# Nanobody variants against a molybdenum cofactor carrier

The target is a molybdenum cofactor carrier from Planctomycetia, or possibly one domain of it. The site consists mostly of loops, with some helical residues, and mixes charged and nonpolar side chains.

Target sequence: MRLVRVISGGQTGADRAALVAAKAAGLATGGWMPKGFLAHDGERPEFASLYGLREHESPRYPPRTALNVKESDATLRFATDWASPGEALTLKMIERYGRPHLDVTPGRGETVATVVEWLRHHDPHVLNVAGNSERTSPGIEAFVTAFLADVFAQLVRPI

Starting nanobody: EVQLVESGGRLVRTGGSLRLSCAASGLIGDFDIFSWFRQAPGKEREVVADILFKRGITWHADFVKGRFTISRDNAKNTVYLQMNSLKPEDTAVYYCARGHVWLTPSSYHWGQGTQVTVSS

The two are predicted to dock like this:
């Protein structure tokens, strides 16, 4: 297994869950945030030391979203609302940079085993995680945290 | 209805200064970005500067750094572009635009534009 780093945009919801789960699994973390370390629940400058997140020069979200896709080998997304502006942008960047992606809708067929198989197939060094914010999909942060904890636990097991 | 009204565009000499204003109607949210764009004849529209209105976090394009400054007045719901050391290549229609931090400019609300002309 080549996975060494999980990155995200540091936003509430799927982004935050990925950082929490990856750090708990002993994986490196990182990613880009808007200028000011901006998230829906406030500015998070502590994420630089805690998760290795970097601050983009722009306060807009699209530039850091583009960098997170570009600077990763694959993108895993979690959402219940796939029509949100954030999900539309992330898909556009995935297509622009030609990165493999997998979409997981909580409660809809995509299992921990499915994601583990996908990760073993693509074997990324750096995984980007994106998806809905907690504001857009209440409860998604807790779901993704538990889901990814199980994914990462299975990735370290011998076959 | 969200409306943006630009003002202040005029003819100025090379090396001169000018301040553009963009007055916004309606409530301004915590994640509302205001941007100045410009479009010269025959060229694509390009971003000049951004400001996250409530927090005052700014960004400026490299081609205007040190010369242009975006700012805002919370009490007047107004965004400004202070333009110093103007050059003929700054001649363009300048647009104010407003959108949520997640949106791309194609989804912003746009003002009508104000003409800036920089003469020799």
């Amino acid at each position: 297994m080549r996975l060494v780093r999980v990155i995200s945009g540091g936003q509430t919801g799927a982004d935050r869950a990925a950082l929490v789960a990856a750090k708990a699994a002993g994986l490196a973390t990182g990613g880009w945030m808007p200028k000011g370390f901006l998230a829906h629940d406030g500015e998070r400058p502590e994420f630089a030391s805690l998760y290795g997140l970097r601050e983009h020069e722009s306060p807009r979200y699209p530039p850091r979203t583009a960098l997170n896709v570009k600077e990763s080998d694959a993108t895993l997304r979690f959402a219940t609302d796939w029509a949100s502006p954030g999900e539309a942008l992330t898909l556009k960047m995935i297509e622009r940079y030609g990165r493999p992606h997998l979409d997981v809708t909580p409660g809809r067929g995509e299992t921990v085993a499915t994601v583990v198989e996908w990760l073993r197939h693509h074997d990324p060094h750096v995984l980007n995680v994106a998806g809905n914010s907690e504001r857009t999909s209440p409860g998604i942060e807790a779901f993704v945290t538990a889901f990814l904890a199980d994914v990462f636990a299975q990735l370290v097991r011998p076959i | 209805e969200v409306q943006l009204v630009e003002s202040g565009g005029r003819l100025v000499r090379t090396g001169g200064s000018l301040r553009l204003s963009c007055a916004a109607s309606g409530l301004i949210g915590d994640f509302d970005i205001f941007s100045w764009f410009r479009q010269a004849p025959g060229k694509e529209r390009e971003v000049v500067a951004d400001i996250l209105f409530k927090r005052g976090i700014t960004w400026h394009a490299d081609f205007v750094k040190g010369r242009f400054t975006i700012s805002r007045d919370n009490a007047k719901n107004t965004v400004y572009l202070q333009m110093n050391s103007l050059k003929p290549e700054d001649t363009a229609v300048y647009y104010c635009a407003r959108g949520h931090v997640w949106l791309t400019p194609s989804s912003y609300h746009w003002g009508q534009g104000t003409q800036v002309t920089v003469s020799s």

All structures and outcomes here come from prediction, and none from experiment. Residues are numbered sequentially along each chain, not by an antibody scheme. Each candidate makes one change to the reference, the best design so far, and is compared with it.

## 1. Ile33Phe

Ile33, in the binder's CDR1, rests against the target's Pro59 and Arg60. With phenylalanine there, the candidate comes out behind in the prediction. No reliable pose emerges, perhaps because the ring is too bulky for this spot.

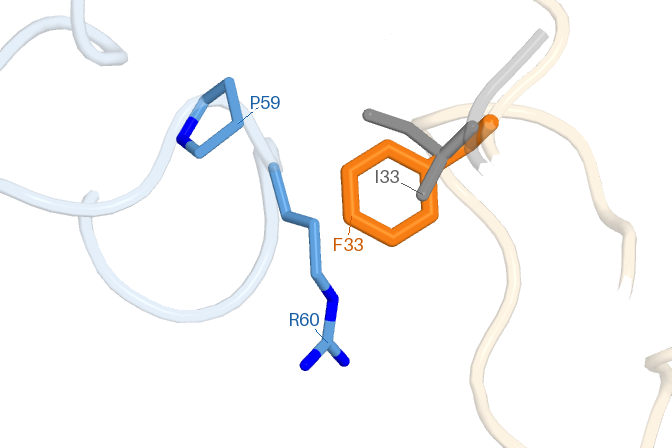
Ile33Phe, with the old side chain in gray, the new one in orange and target residues Pro59 and Arg60 in blue. These views use one predicted model apiece and draw its polar contacts as dashes; some don't hold up in repeat predictions, and the text doesn't count them.

## 2. Trp59Thr

In CDR2, Trp59 lies against the target's Glu57 and Ser58. Threonine is predicted to weaken binding. The binder's placement becomes uncertain, and a small side chain probably cannot replace the broad indole surface.

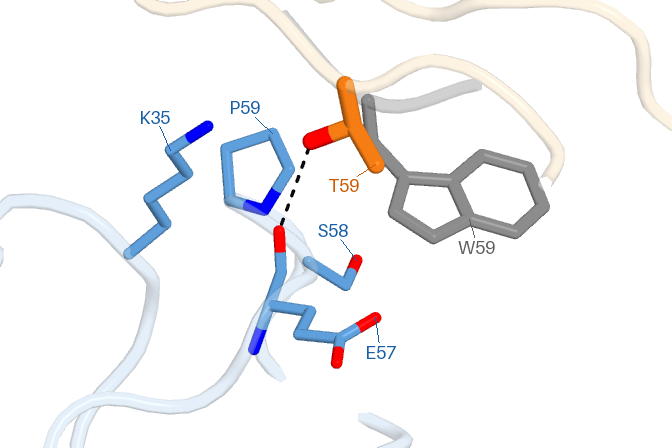
Trp59Thr beside target residues Lys35, Glu57, Ser58 and Pro59.

## 3. Leu52Val

Leu52 of CDR2 touches the target's Leu38. The valine candidate comes out ahead and becomes the reference. Val52 meets the target's Pro59 instead, while binder Ile57 loses its contact with that proline. The shorter side chain may fit this nonpolar patch more easily.

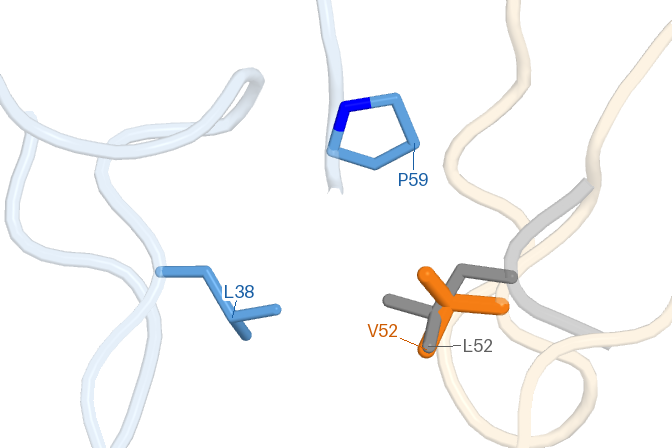
Leu52Val with target residues Leu38 and Pro59.

## 4. Val101Asp

Val101 in CDR3 sits against the target's Tyr61, and their backbones share a hydrogen bond. Aspartate puts the candidate behind. It has no dependable pose, plausibly because burying a charge against the aromatic ring is costly.

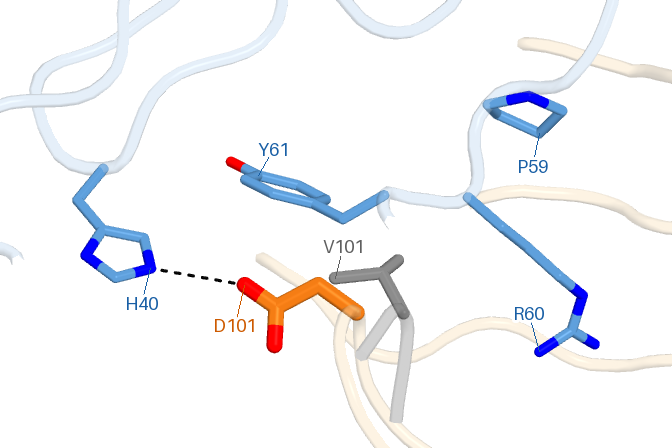
Val101Asp near target residues His40, Pro59, Arg60 and Tyr61.

## 5. Ser35Arg

The binder's Ser35, in CDR1, forms a hydrogen bond with the target's Arg60. Arginine here is predicted to weaken binding greatly. The complex cannot be modelled with confidence; crowding and repulsion between the two arginines are likely causes.

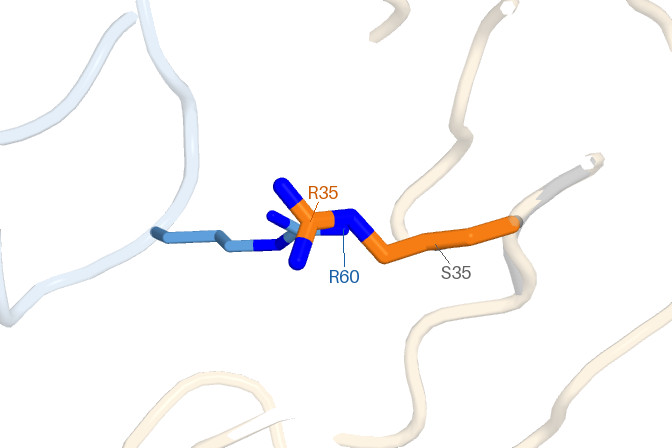
Ser35Arg laid onto the earlier design's pose, beside target Arg60.

## 6. Val101Phe

This change puts an aromatic ring in place of Val101, the binder's partner for target Tyr61. The prediction places it behind the reference. Phe101 keeps the Tyr61 interactions and reaches the target's Leu38 and Ala39, while binder Ile33 and Asp50 gain contacts around target Pro59. However, binder Phe31 loses Leu38 and Ala39, and Ser35 loses its bond to target Arg60. The ring seems to gain ground at its neighbours' expense.

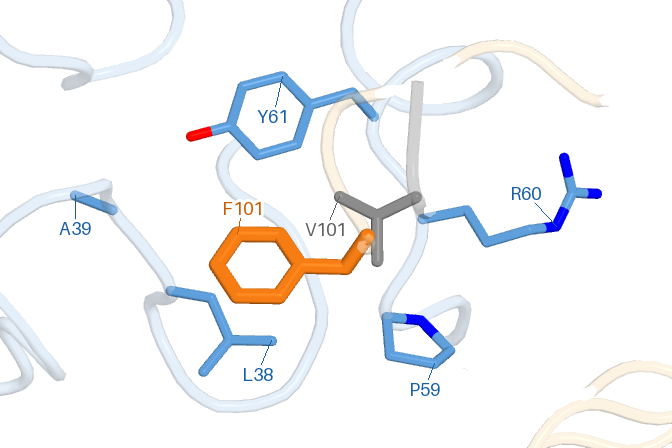
Val101Phe among target residues Leu38, Ala39, Pro59, Arg60 and Tyr61.

## 7. Ile33Gln

In the current reference, binder Ile33 leans on the target's Arg60. Glutamine comes out far behind, with no trustworthy pose. Taken with the phenylalanine result, this suggests that the position needs a side chain both compact and nonpolar.

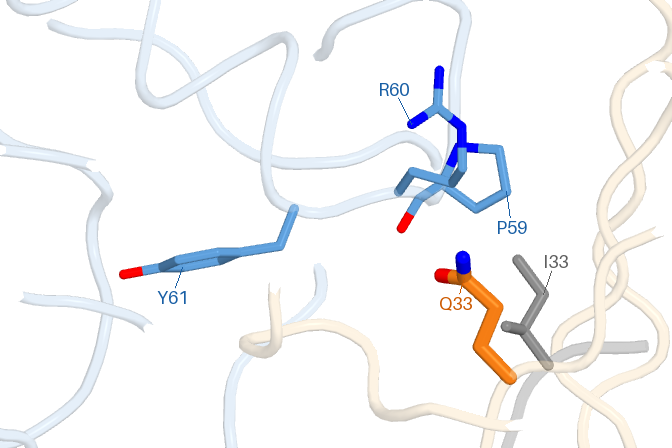
Ile33Gln with target residues Pro59, Arg60 and Tyr61.

## 8. Phe31Met

Phe31 of CDR1 covers the target's Leu38, Ala39 and His40. Methionine is predicted to strengthen binding greatly and is carried forward. Met31 keeps Leu38 and His40 and trades Ala39 for Tyr61.

Elsewhere in the binder, Asp30 gains a salt bridge to target Arg135, Arg55 a hydrogen bond to the backbone of target Ala39, and Trp102 a contact with target Leu89, though Trp59 leaves target Glu57. A flexible chain may let the surrounding loops settle better than a rigid ring does.

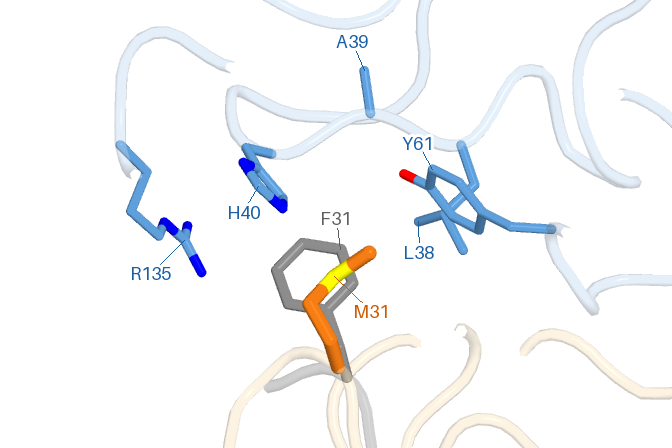
Phe31Met among target residues Leu38, Ala39, His40, Tyr61 and Arg135.

## 9. Leu103Val

Leu103 in CDR3 touches the target's Pro85. Valine comes out about level, so leucine stays. Val103 makes no lasting contact with the target, which suggests that the Pro85 contact contributes little.

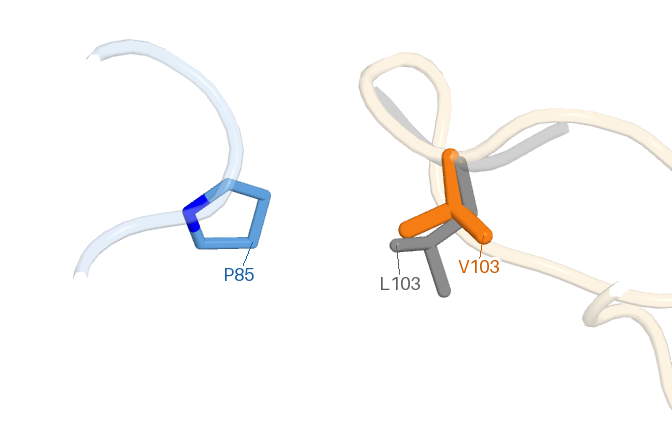
Leu103Val near target Pro85.

## 10. Thr104Glu

Thr104 of CDR3 has no consistent partner on the target. Glutamate moves the candidate ahead in the prediction, making it the reference. Glu104 lies against the target's Pro62. Its greater reach probably helps, and its charge may suit the nearby target Lys92.

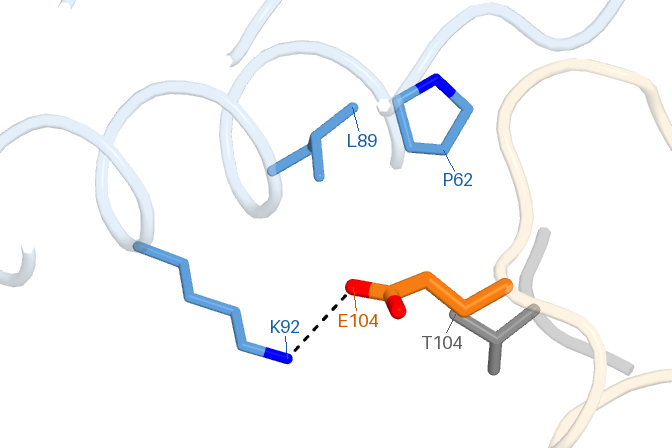
Thr104Glu with target residues Pro62, Leu89 and Lys92.

## 11. Thr58Val

Thr58, in CDR2, hydrogen-bonds through its backbone to the target's Lys35. Predicted binding is essentially unchanged with valine, and threonine is retained. The bond persists, as expected for one that does not use the side chain, although binder Trp102 loses touch with target Leu89.

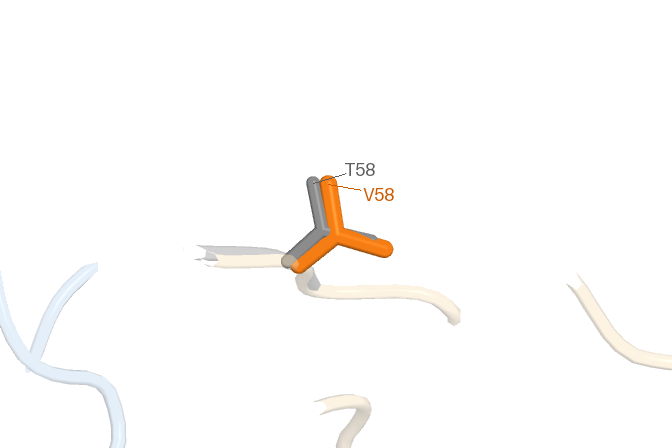
Thr58Val, with no target residue close enough to be drawn.

## 12. Arg55Leu

Arg55 of CDR2 touches the target's Leu38, bonds to the Ala39 backbone and forms a salt bridge with Glu43. The leucine candidate falls far behind. No convincing pose is found, probably because leucine can supply neither the charge nor the hydrogen bond.

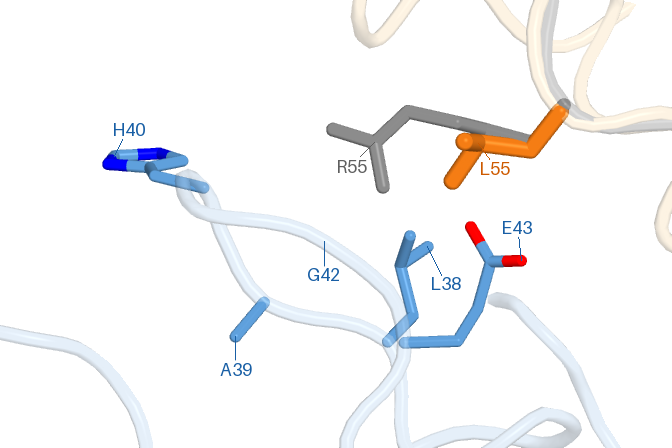
Arg55Leu laid onto the earlier design's pose, near target Leu38, Ala39 and Glu43.

## 13. Trp102Glu

In CDR3, Trp102 spans the target's Tyr61, Gly86 and Leu89. Glutamate is predicted to strengthen binding and joins the reference. Glu102 still touches Tyr61, gives up the other two and forms a hydrogen bond with target His40. A well-placed polar group appears to be worth more here than a large ring.

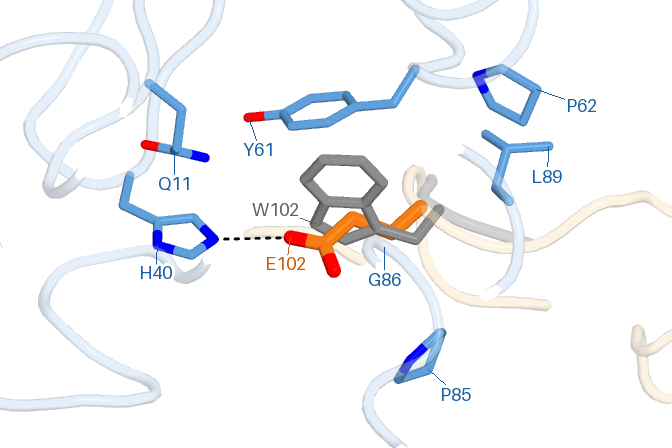
Trp102Glu among target residues including His40, Tyr61, Gly86 and Leu89.

## 14. Arg55Tyr

Binder Arg55 still engages the target's Leu38, Ala39 and Glu43, and now also lies near the positive charge of target Arg135. Tyrosine comes out far behind. The binder adopts a different pose, with Tyr55 against target Lys92. As with leucine, losing arginine's polar interactions likely outweighs any relief from repulsion.

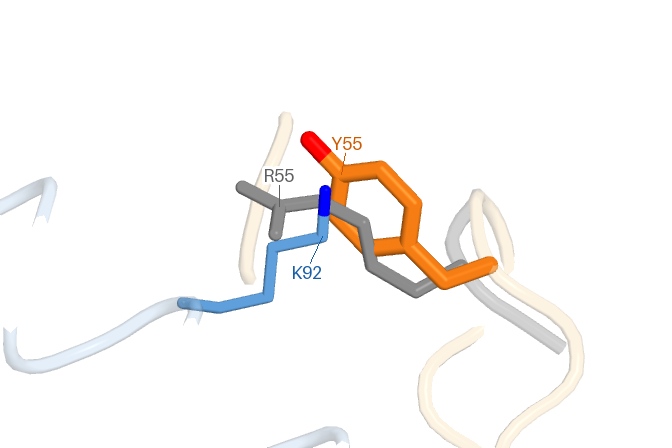
Arg55Tyr beside target Lys92, with the old binder laid onto the new pose.

## 15. Asp30Glu

Asp30 in CDR1 forms a salt bridge with the target's Arg135. Lengthening it to glutamate is predicted to weaken binding. Despite its matching charge, Glu30 finds no stable partner. Binder Arg55 also loses its bond to target Ala39 and no longer sits near Arg135, while Ile57 leaves target Leu38. The bridge may depend on aspartate's shorter reach.

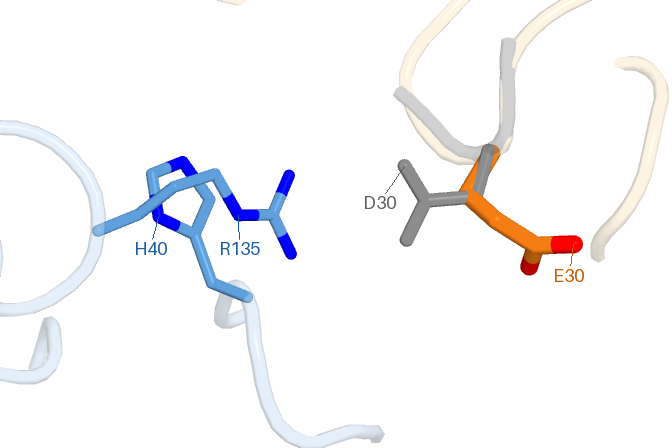
Asp30Glu near target residues His40 and Arg135.

## 16. Asp30Leu

Here nonpolar leucine replaces the same aspartate, the partner of target Arg135. The candidate comes out behind. Leu30 makes no persistent contact, binder Ile57 again leaves target Leu38, and Arg55 is no longer close to target Arg135. Both changes at this position lose the salt bridge, so charge and length probably each matter.

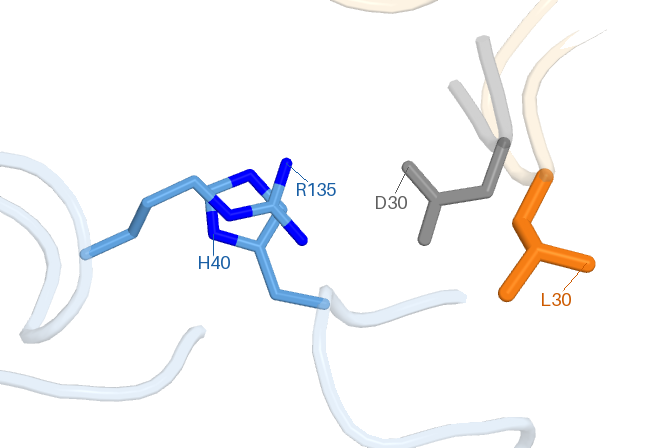
Asp30Leu with target residues His40 and Arg135.

## 17. Asp50Tyr

Asp50 of CDR2 pairs with the target's Arg60 in a salt bridge. Tyrosine roughly ties with the reference, so aspartate remains. Tyr50 lies against Arg60 and hydrogen-bonds to it, and binder Glu104 switches its salt bridge from target Lys92 to Arg60. Binder Ser35 loses its bond to that arginine, and Trp59 its contact with target Glu57. The gains and losses seem to cancel.

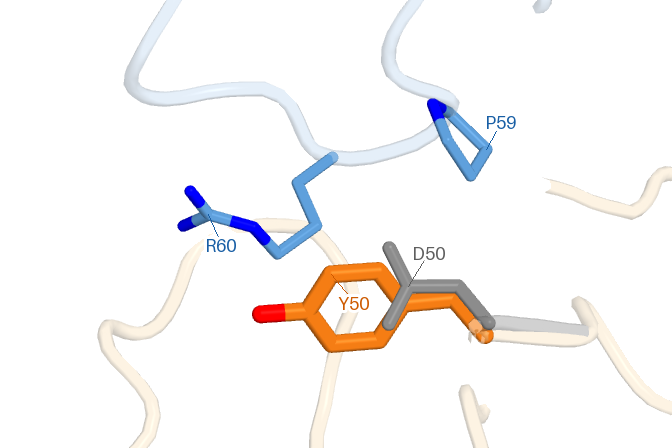
Asp50Tyr beside target residues Pro59 and Arg60.

## The best design and what the target wants

The best design carries Phe31Met + Leu52Val + Trp102Glu + Thr104Glu. It comes out far ahead of the start in the prediction, and its interface is modelled with confidence.

Final sequence: EVQLVESGGRLVRTGGSLRLSCAASGLIGDMDIFSWFRQAPGKEREVVADIVFKRGITWHADFVKGRFTISRDNAKNTVYLQMNSLKPEDTAVYYCARGHVELEPSSYHWGQGTQVTVSS

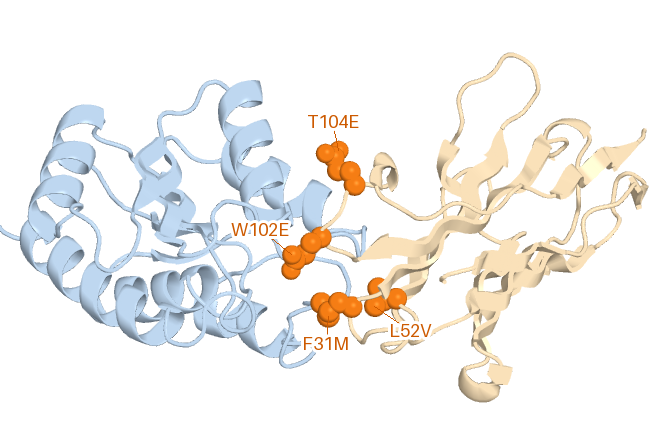
The final complex, with the target in pale blue, the binder in pale orange and side chains that differ from the start as orange spheres.

The predictions favor modestly sized nonpolar side chains against the target's Leu38, Pro59 and Tyr61, supplied by the binder's Met31, Ile33, Val52 and Val101. Binder position 59, in contrast, does better with broad tryptophan than with threonine.

Around these, the predictions favor matched polar partners. Binder Arg55 pairs with target Glu43, and small Ser35 bonds to target Arg60. The binder's acidic Asp30, Asp50, Glu102 and Glu104 meet the target's Arg135, Arg60, His40 and Lys92, respectively. Binder positions 50, 58 and 103 each tolerate the one alternative tried.

The changes to avoid in the binder are phenylalanine at 31, 33 or 101, aspartate at 101, and a longer or nonpolar residue at 30. The largest predicted penalties come from glutamine at 33, arginine at 35 and the loss of Arg55.